The starting design is a four-helix minibinder that lays its second helix across a bacterial AraC effector-binding domain-containing protein.

Target sequence: MVGLATRTTNAAESSPSTAKIPLLWGRFTNEHWSERLEEVGAFGPTIAVYSAYESDVSGRYQLLVGRQVRDSRPVSPPLQIVSAAHGSYLAFRCSGPLPQAVIDGWGDVWAYFARDSAPARAYTFDFEVYPDRGSVEIWVAVREQPAD

Starting binder: QNRPKSWKELLKNNPEYKRIFSIAIGIFFFLFSEDEGVSPEEIKKRLLNFVEYLAERYNPDDEVIKFMLDLVEQI

Backbone model:
Amino acid sequence: MVGLATRTTNAAESSPSTAKIPLLWGRFTNEHWSERLEEVGAFGPTIAVYSAYESDVSGRYQLLVGRQVRDSRPVSPPLQIVSAAHGSYLAFRCSGPLPQAVIDGWGDVWAYFARDSAPARAYTFDFEVYPDRGSVEIWVAVREQPAD
Amino acid sequence: QNRPKSWKELLKNNPEYKRIFSIAIGIFFFLFSEDEGVSPEEIKKRLLNFVEYLAERYNPDDEVIKFMLDLVEQI
């Protein structure tokens, strides 16, 4: 994926003086990066990529907002490239008006992983895919070694 | 769709919850900035209504509400 990226923590995102996620979406929108990314071969829907986790949900991580590219081309600042790791993912699809659907989608993720039967989250890559204005798909990386 | 009985219990066990409100405001802004003919005043009005919806549905901490209101003002 190619797009704009920032590093943050979940604690920082709960304070107006330190939150970076809304600023990243704001810059992506105000500078028209959805359209401009086509100049570097980007295609498909807008995707938010959570990556480079220092630990679990409590540590620092990177968020990239962008679109897919077919090959790894050099890009100029402010653009960055993130290549998702191959692995096992669980997909959570939520239909409904955005942005309400993304809140509901993460709620579904948390409810699922609160179950004792759920696999462990890998904290490698997680994705939010926005195919249209009425749905979101949340992809959560999981460890590949389920219990027998 | 199955919802938690209490968002307060879910919030205790999931520090990630705090970022979902940041995400929601960002996406709202993105979506409405793509709409042709929408004035900055109308976007702000829609965002304020959305913040009220979030407050009623999820009962977030006052700090999160303040954060969402500050984001609306940056528009």

Binder helix 2 runs from target W106 and W110, past I103 and P99, to W25 and Y130. Helix 1 leans on target W110, helix 3 meets Q100 and D104, and helix 4 rests near P16. All structures and binding outcomes here are computed, not measured. Each variant is compared with the parent sequence, the best design so far, and mutations always name binder residues.

The first variant combines Y17F, G26L and Y58N. Y17 and G26 graze target W110 and W25, respectively, while Y58 packs on I103 and hydrogen-bonds to D104. When these mutations are introduced, the predicted complex is weaker. No reliable pose emerges, though crowding at position 26 or the loss of Y58's reach could be responsible.

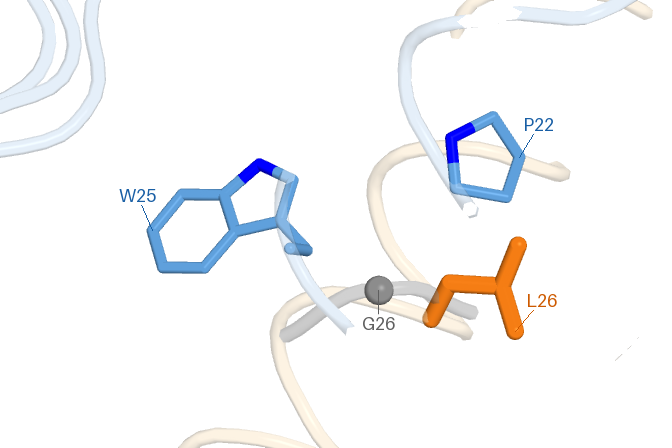
G26L beside target P22 and W25, with the old side chain gray, the new one orange and target residues blue. The close-ups each come from a single predicted structure, whose polar contacts are dashed; a bond that most other predictions lack is treated as absent in the text.

Next come E16L and A24I. E16 touches target V57, hydrogen-bonds to W110 and forms a salt bridge with R121, while A24 sits against P99 and I103. The predicted association is disfavored relative to the parent sequence, and the binder's placement is uncertain. Leucine cannot make glutamate's polar bonds, and isoleucine may be too bulky at 24.

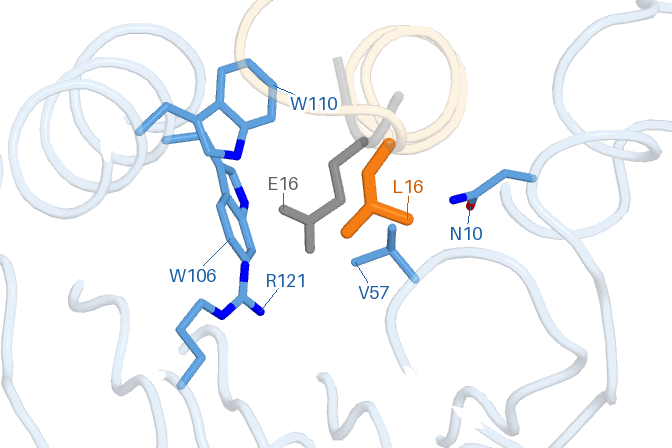
E16L with target N10, V57, W106, W110 and R121.

S22A, R57K and F67Y alter a serine against target I21 and P22, an arginine paired with D104, and a phenylalanine on S15 and P16. This variant is predicted to leave the binder about as able to bind. A22 keeps target P22, K57 loses the salt bridge, and Y67 hydrogen-bonds to the backbone of target E13. Gains and losses may cancel.

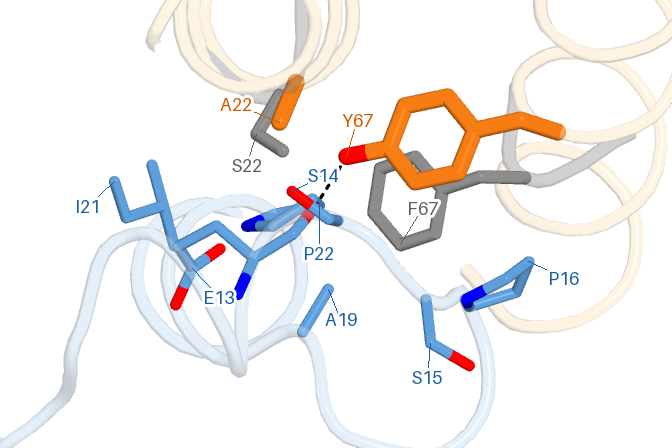
F67Y and S22A with target E13 through P16, A19, I21 and P22.

A24Y, on its own, replaces the methyl group facing target P99 and I103. With it, the modelled complex is weaker and has no dependable pose. The helix probably lies too close to the target here to admit a ring.

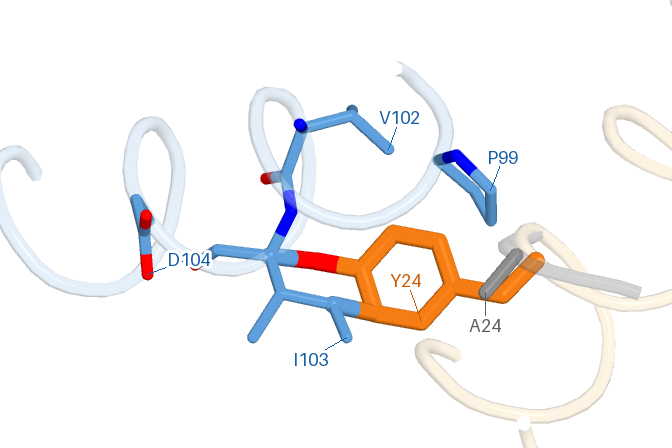
A24Y with target P99, V102, I103 and D104.

W7L and I27L change a tryptophan on target W110 and an isoleucine among W25, P99 and Y130. Predicted association is on par with the parent sequence. L7 only brushes target I103 and G107, whereas L27 keeps the old partners and adds V102, so one mutation may offset the other.

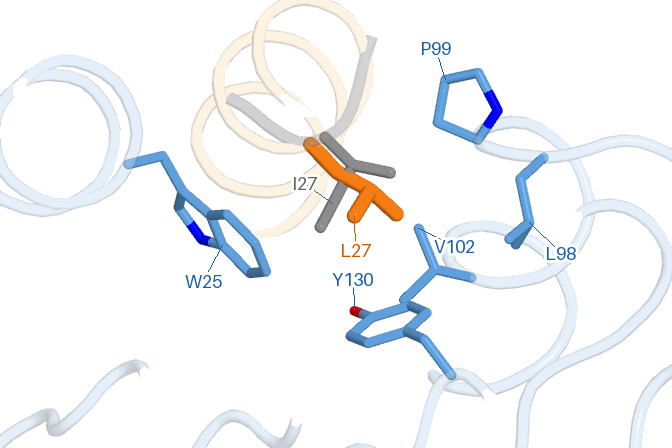
I27L with target W25, L98, P99, V102 and Y130.

W7I, S22Y and F28M involve binder contacts with target W110, with I21 and P22, and with P99, respectively. The variant is expected to be less able to bind, and its position is unresolved. Tyrosine may not fit where serine did, but the three effects cannot be separated.

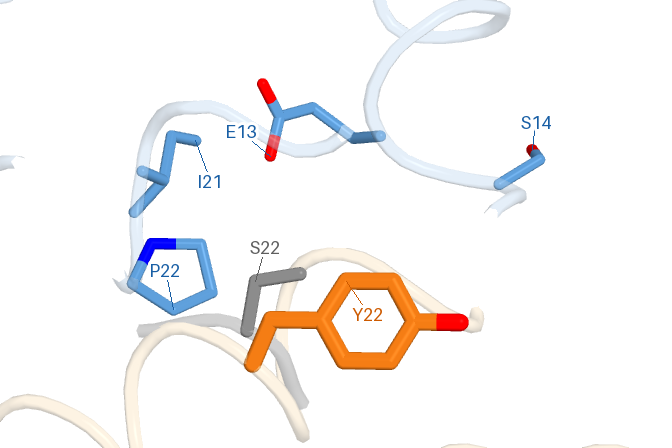
S22Y with target E13, S14, I21 and P22.

F28Y adds a hydroxyl to the binder ring on target P99. When it is introduced, the predicted complex is essentially no different. Y28 still packs on the proline, and the hydroxyl appears to find no partner on the target.

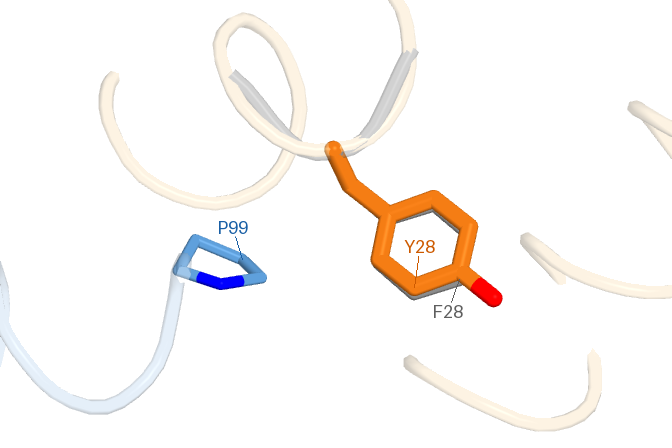
F28Y with target P99.

E16F, A24M and D70N revisit the glutamate bonded to target W110 and R121 and the alanine on P99 and I103, and also alter an aspartate against P16. The computed association is disfavored, with no trustworthy pose. Removing the carboxylate at 16 and enlarging 24 are again both plausible causes.

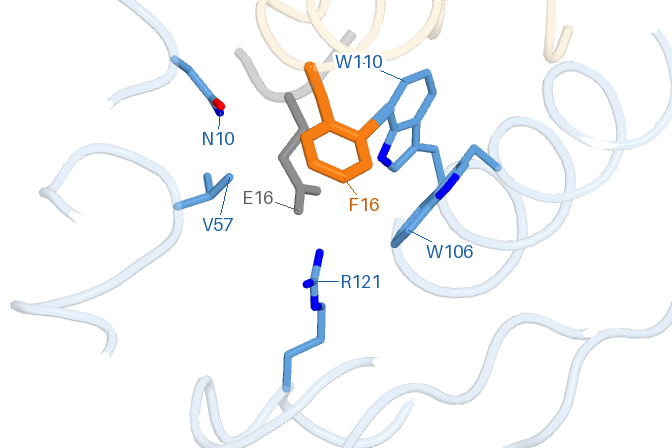
E16F with target N10, V57, W106, W110 and R121.

F29I, F67Y and D70E follow. F29 covers target G26, T29 and N30, while F67 and D70 share P16. The binder is predicted to bind about as well as before. I29 makes only light contact, Y67 again bonds to the target's E13 backbone, and E70 stays on P16, so the extra hydrogen bond brings no evident net gain.

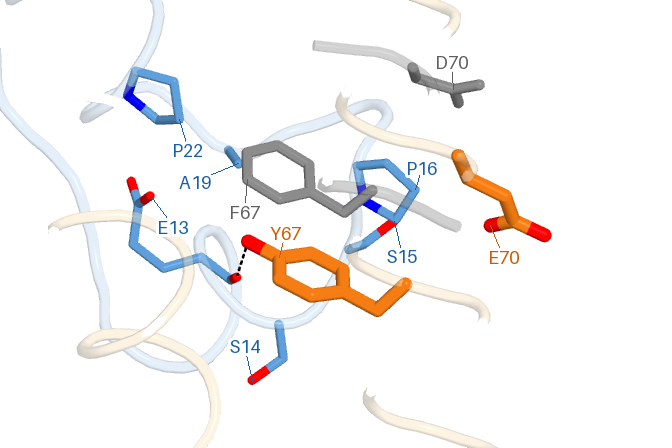
F67Y and D70E with target E13 through P16, A19 and P22.

L10M changes a helix 1 leucine resting on target W110. The modelled complex is about as tight with it as without. M10 packs on target A111 instead, apparently trading one hydrophobic contact for a comparable one.

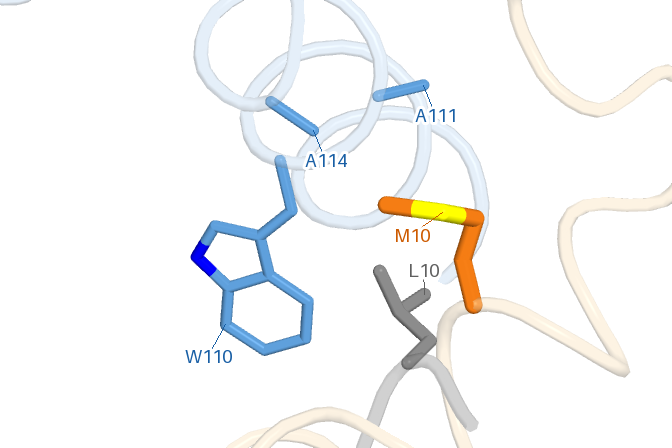
L10M with target W110, A111 and A114.

F29I now appears alone, removing the ring over target G26, T29 and N30. Its predicted association is favored over the parent sequence, and the mutation is carried forward. I29 just skims target P22, G26 and T29, and the binder's D35 salt bridge to target R133 drops out, so the contacts do not explain the gain. The result does suggest that F67Y, D70E or both masked the benefit earlier.

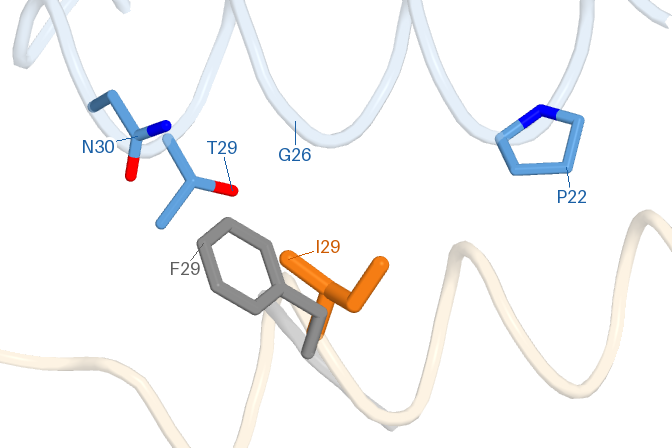
F29I with target P22, G26, T29 and N30.

L11Y and I23W enlarge a leucine on target W110 and an isoleucine against I21 and V102. This variant is expected to be far less able to bind, and no convincing pose is found. An indole may overfill the space around position 23, although L11Y could contribute.

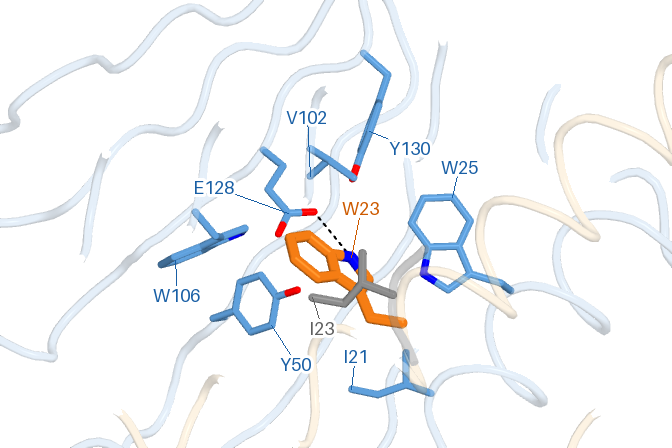
I23W with target I21, W25, Y50, V102, W106, E128 and Y130.

Y17G, I20V and S22A shrink side chains lying on target W110, on W106 and W110, and on P22, respectively. When they are introduced, the predicted complex is much tighter, and all three join the parent sequence. G17 scarcely meets target W110, V20 adds I103, and A22 keeps P22. Binder E16 now reaches target W106, and binder R19 hydrogen-bonds to N10 and packs on Y61. Less bulk may let helix 2 seat better, but no single mutation can be credited.

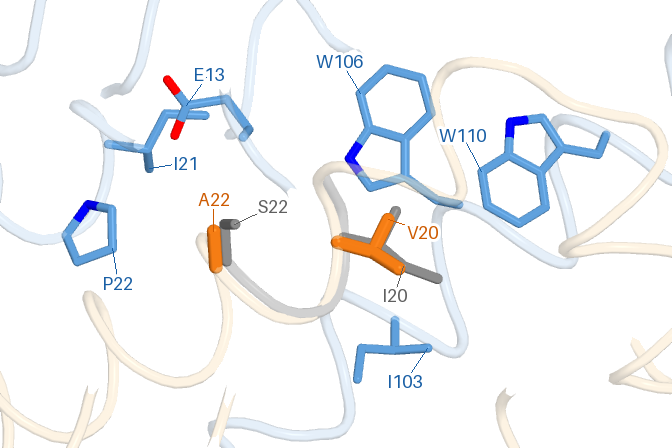
I20V and S22A with target E13, I21, P22, I103, W106 and W110.

The next pair is E34Q and F67Y. E34 packs on target T29 and hydrogen-bonds to H32, and F67 now spans E13 through P16 plus A19. Predicted association is disfavored relative to the parent sequence. Q34 loses the bond to target H32, while Y67 exchanges the A19 contact for its E13 backbone bond. Either loss could matter.

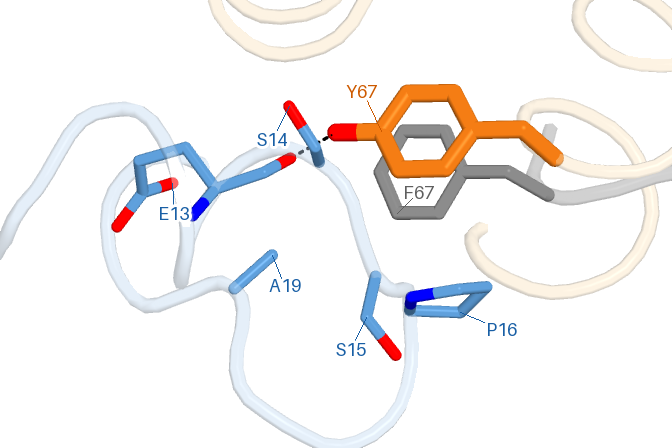
F67Y with target E13 through P16 and A19.

I27L and V64Q change the isoleucine among target W25, P99 and Y130 and a valine with no lasting target contact. The variant is predicted to leave the binder better able to bind, and both mutations are kept. L27 again adds target V102, while Q64 stays off the interface. Leucine's shape plausibly suits this hydrophobic patch, though an indirect effect of V64Q cannot be excluded.

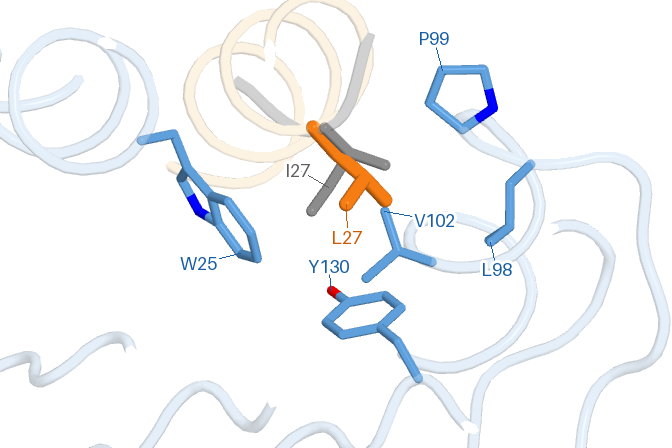
I27L with target W25, L98, P99, V102 and Y130.

F67Y alone modifies the ring lying on target E13 through P16 and A19. With it, the modelled complex is much weaker. Y67 makes its usual backbone bond but lacks target A19, and binder W7 loses I103, D104 and G107. The hydroxyl may shift the binder's seating, which could cost more now than in the earlier, neutral combinations, whose parent had no A19 contact to lose.

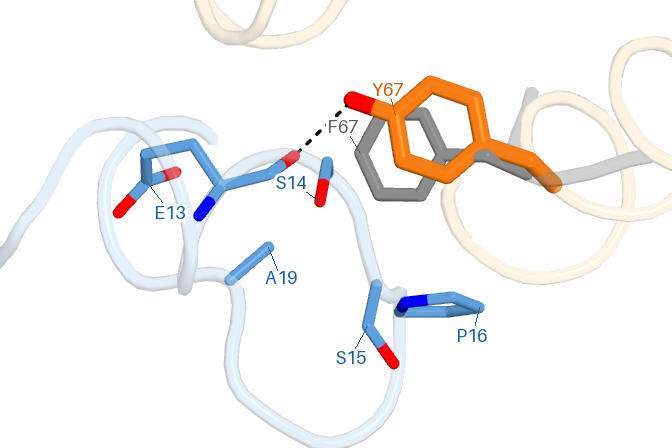
F67Y with target E13 through P16 and A19.

W7L, R57K and Q74N come together. W7 packs on target I103, D104 and G107, R57 pairs with D104, and Q74 rests on P16. The computed association is strongly disfavored. All three replacements make only glancing contact, and the salt bridge is gone. Shorter reach at several edges probably adds up.

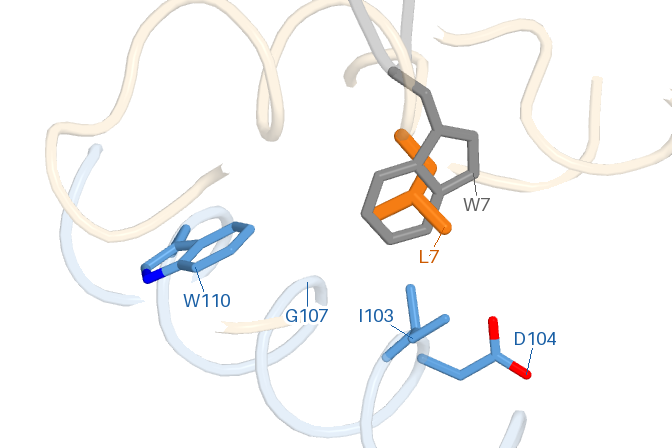
W7L with target I103, D104, G107 and W110.

I29K and D35W replace an isoleucine skimming target G26 and T29 and an aspartate once more paired with R133. The variant is expected to be less able to bind. K29 hydrogen-bonds to target N30 and W35 packs on Y130, D132 and R133, but binder W7 loses its packing. The new contacts may not repay that loss and the missing salt bridge.

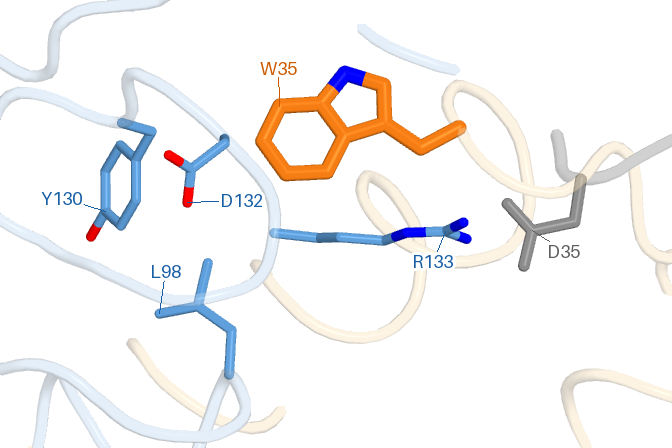
D35W with target L98, Y130, D132 and R133, the old binder laid onto the new pose.

W7L, F28Y and Q74N alter the binder residues on target I103, D104 and G107, on P99, and on P16, respectively. When they are introduced, the predicted complex is weaker. Y28 holds target P99, but L7 and N74 make only faint contact. Since F28Y was neutral earlier, the shortened side chains are the likelier cause.

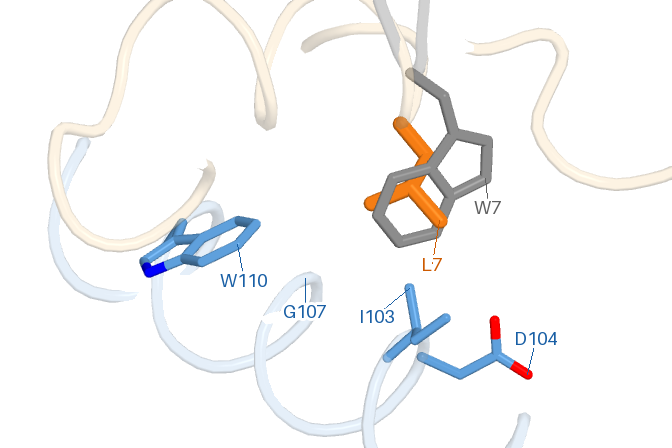
W7L with target I103, D104, G107 and W110.

The best design overall carries Y17G, I20V, S22A, I27L, F29I and V64Q. Its modelled interface is confident, and it is predicted to bind far better than the starting design.

Final binder: QNRPKSWKELLKNNPEGKRVFAIAIGLFIFLFSEDEGVSPEEIKKRLLNFVEYLAERYNPDDEQIKFMLDLVEQI

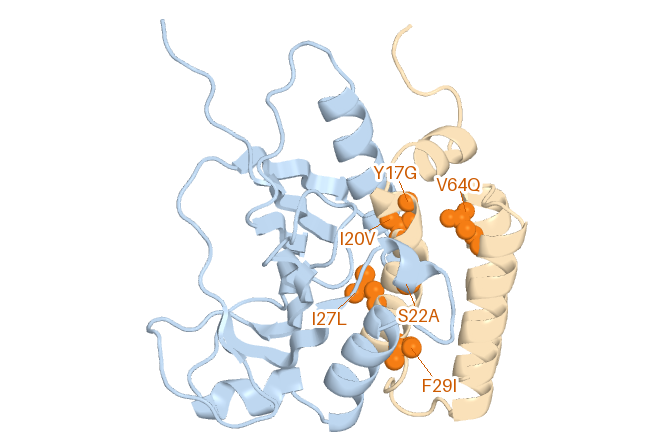
The final complex, with the target pale blue, the binder pale orange and side chains that differ from the start as orange spheres.

Against this target, the predictions favor a closely seated helix 2 with modest side chains. Binder V20, I23, A24 and L27 cover the hydrophobic surface formed by target W25, P99, V102, I103, W106 and W110, with an aromatic ring at 28 on P99. The best model has small residues at binder positions 17 and 22, and isoleucine is preferred to phenylalanine at 29. Added bulk at 24 is disfavored even alone, and large residues at 22, 23 and 26 appear only in variants predicted to be weaker.

Around that core, the models favor keeping polar partners matched: binder E16 with target W110 and R121, R19 with N10 and Y61, E34 with H32, D35 with R133, and R57 and Y58 with D104. Most of this support comes from combined mutations or from the structure alone. At the edges, the final pose appears to need the reach of binder W7 or Q74, perhaps both, and clearly prefers phenylalanine to tyrosine at 67, despite the hydrogen bond that tyrosine offers.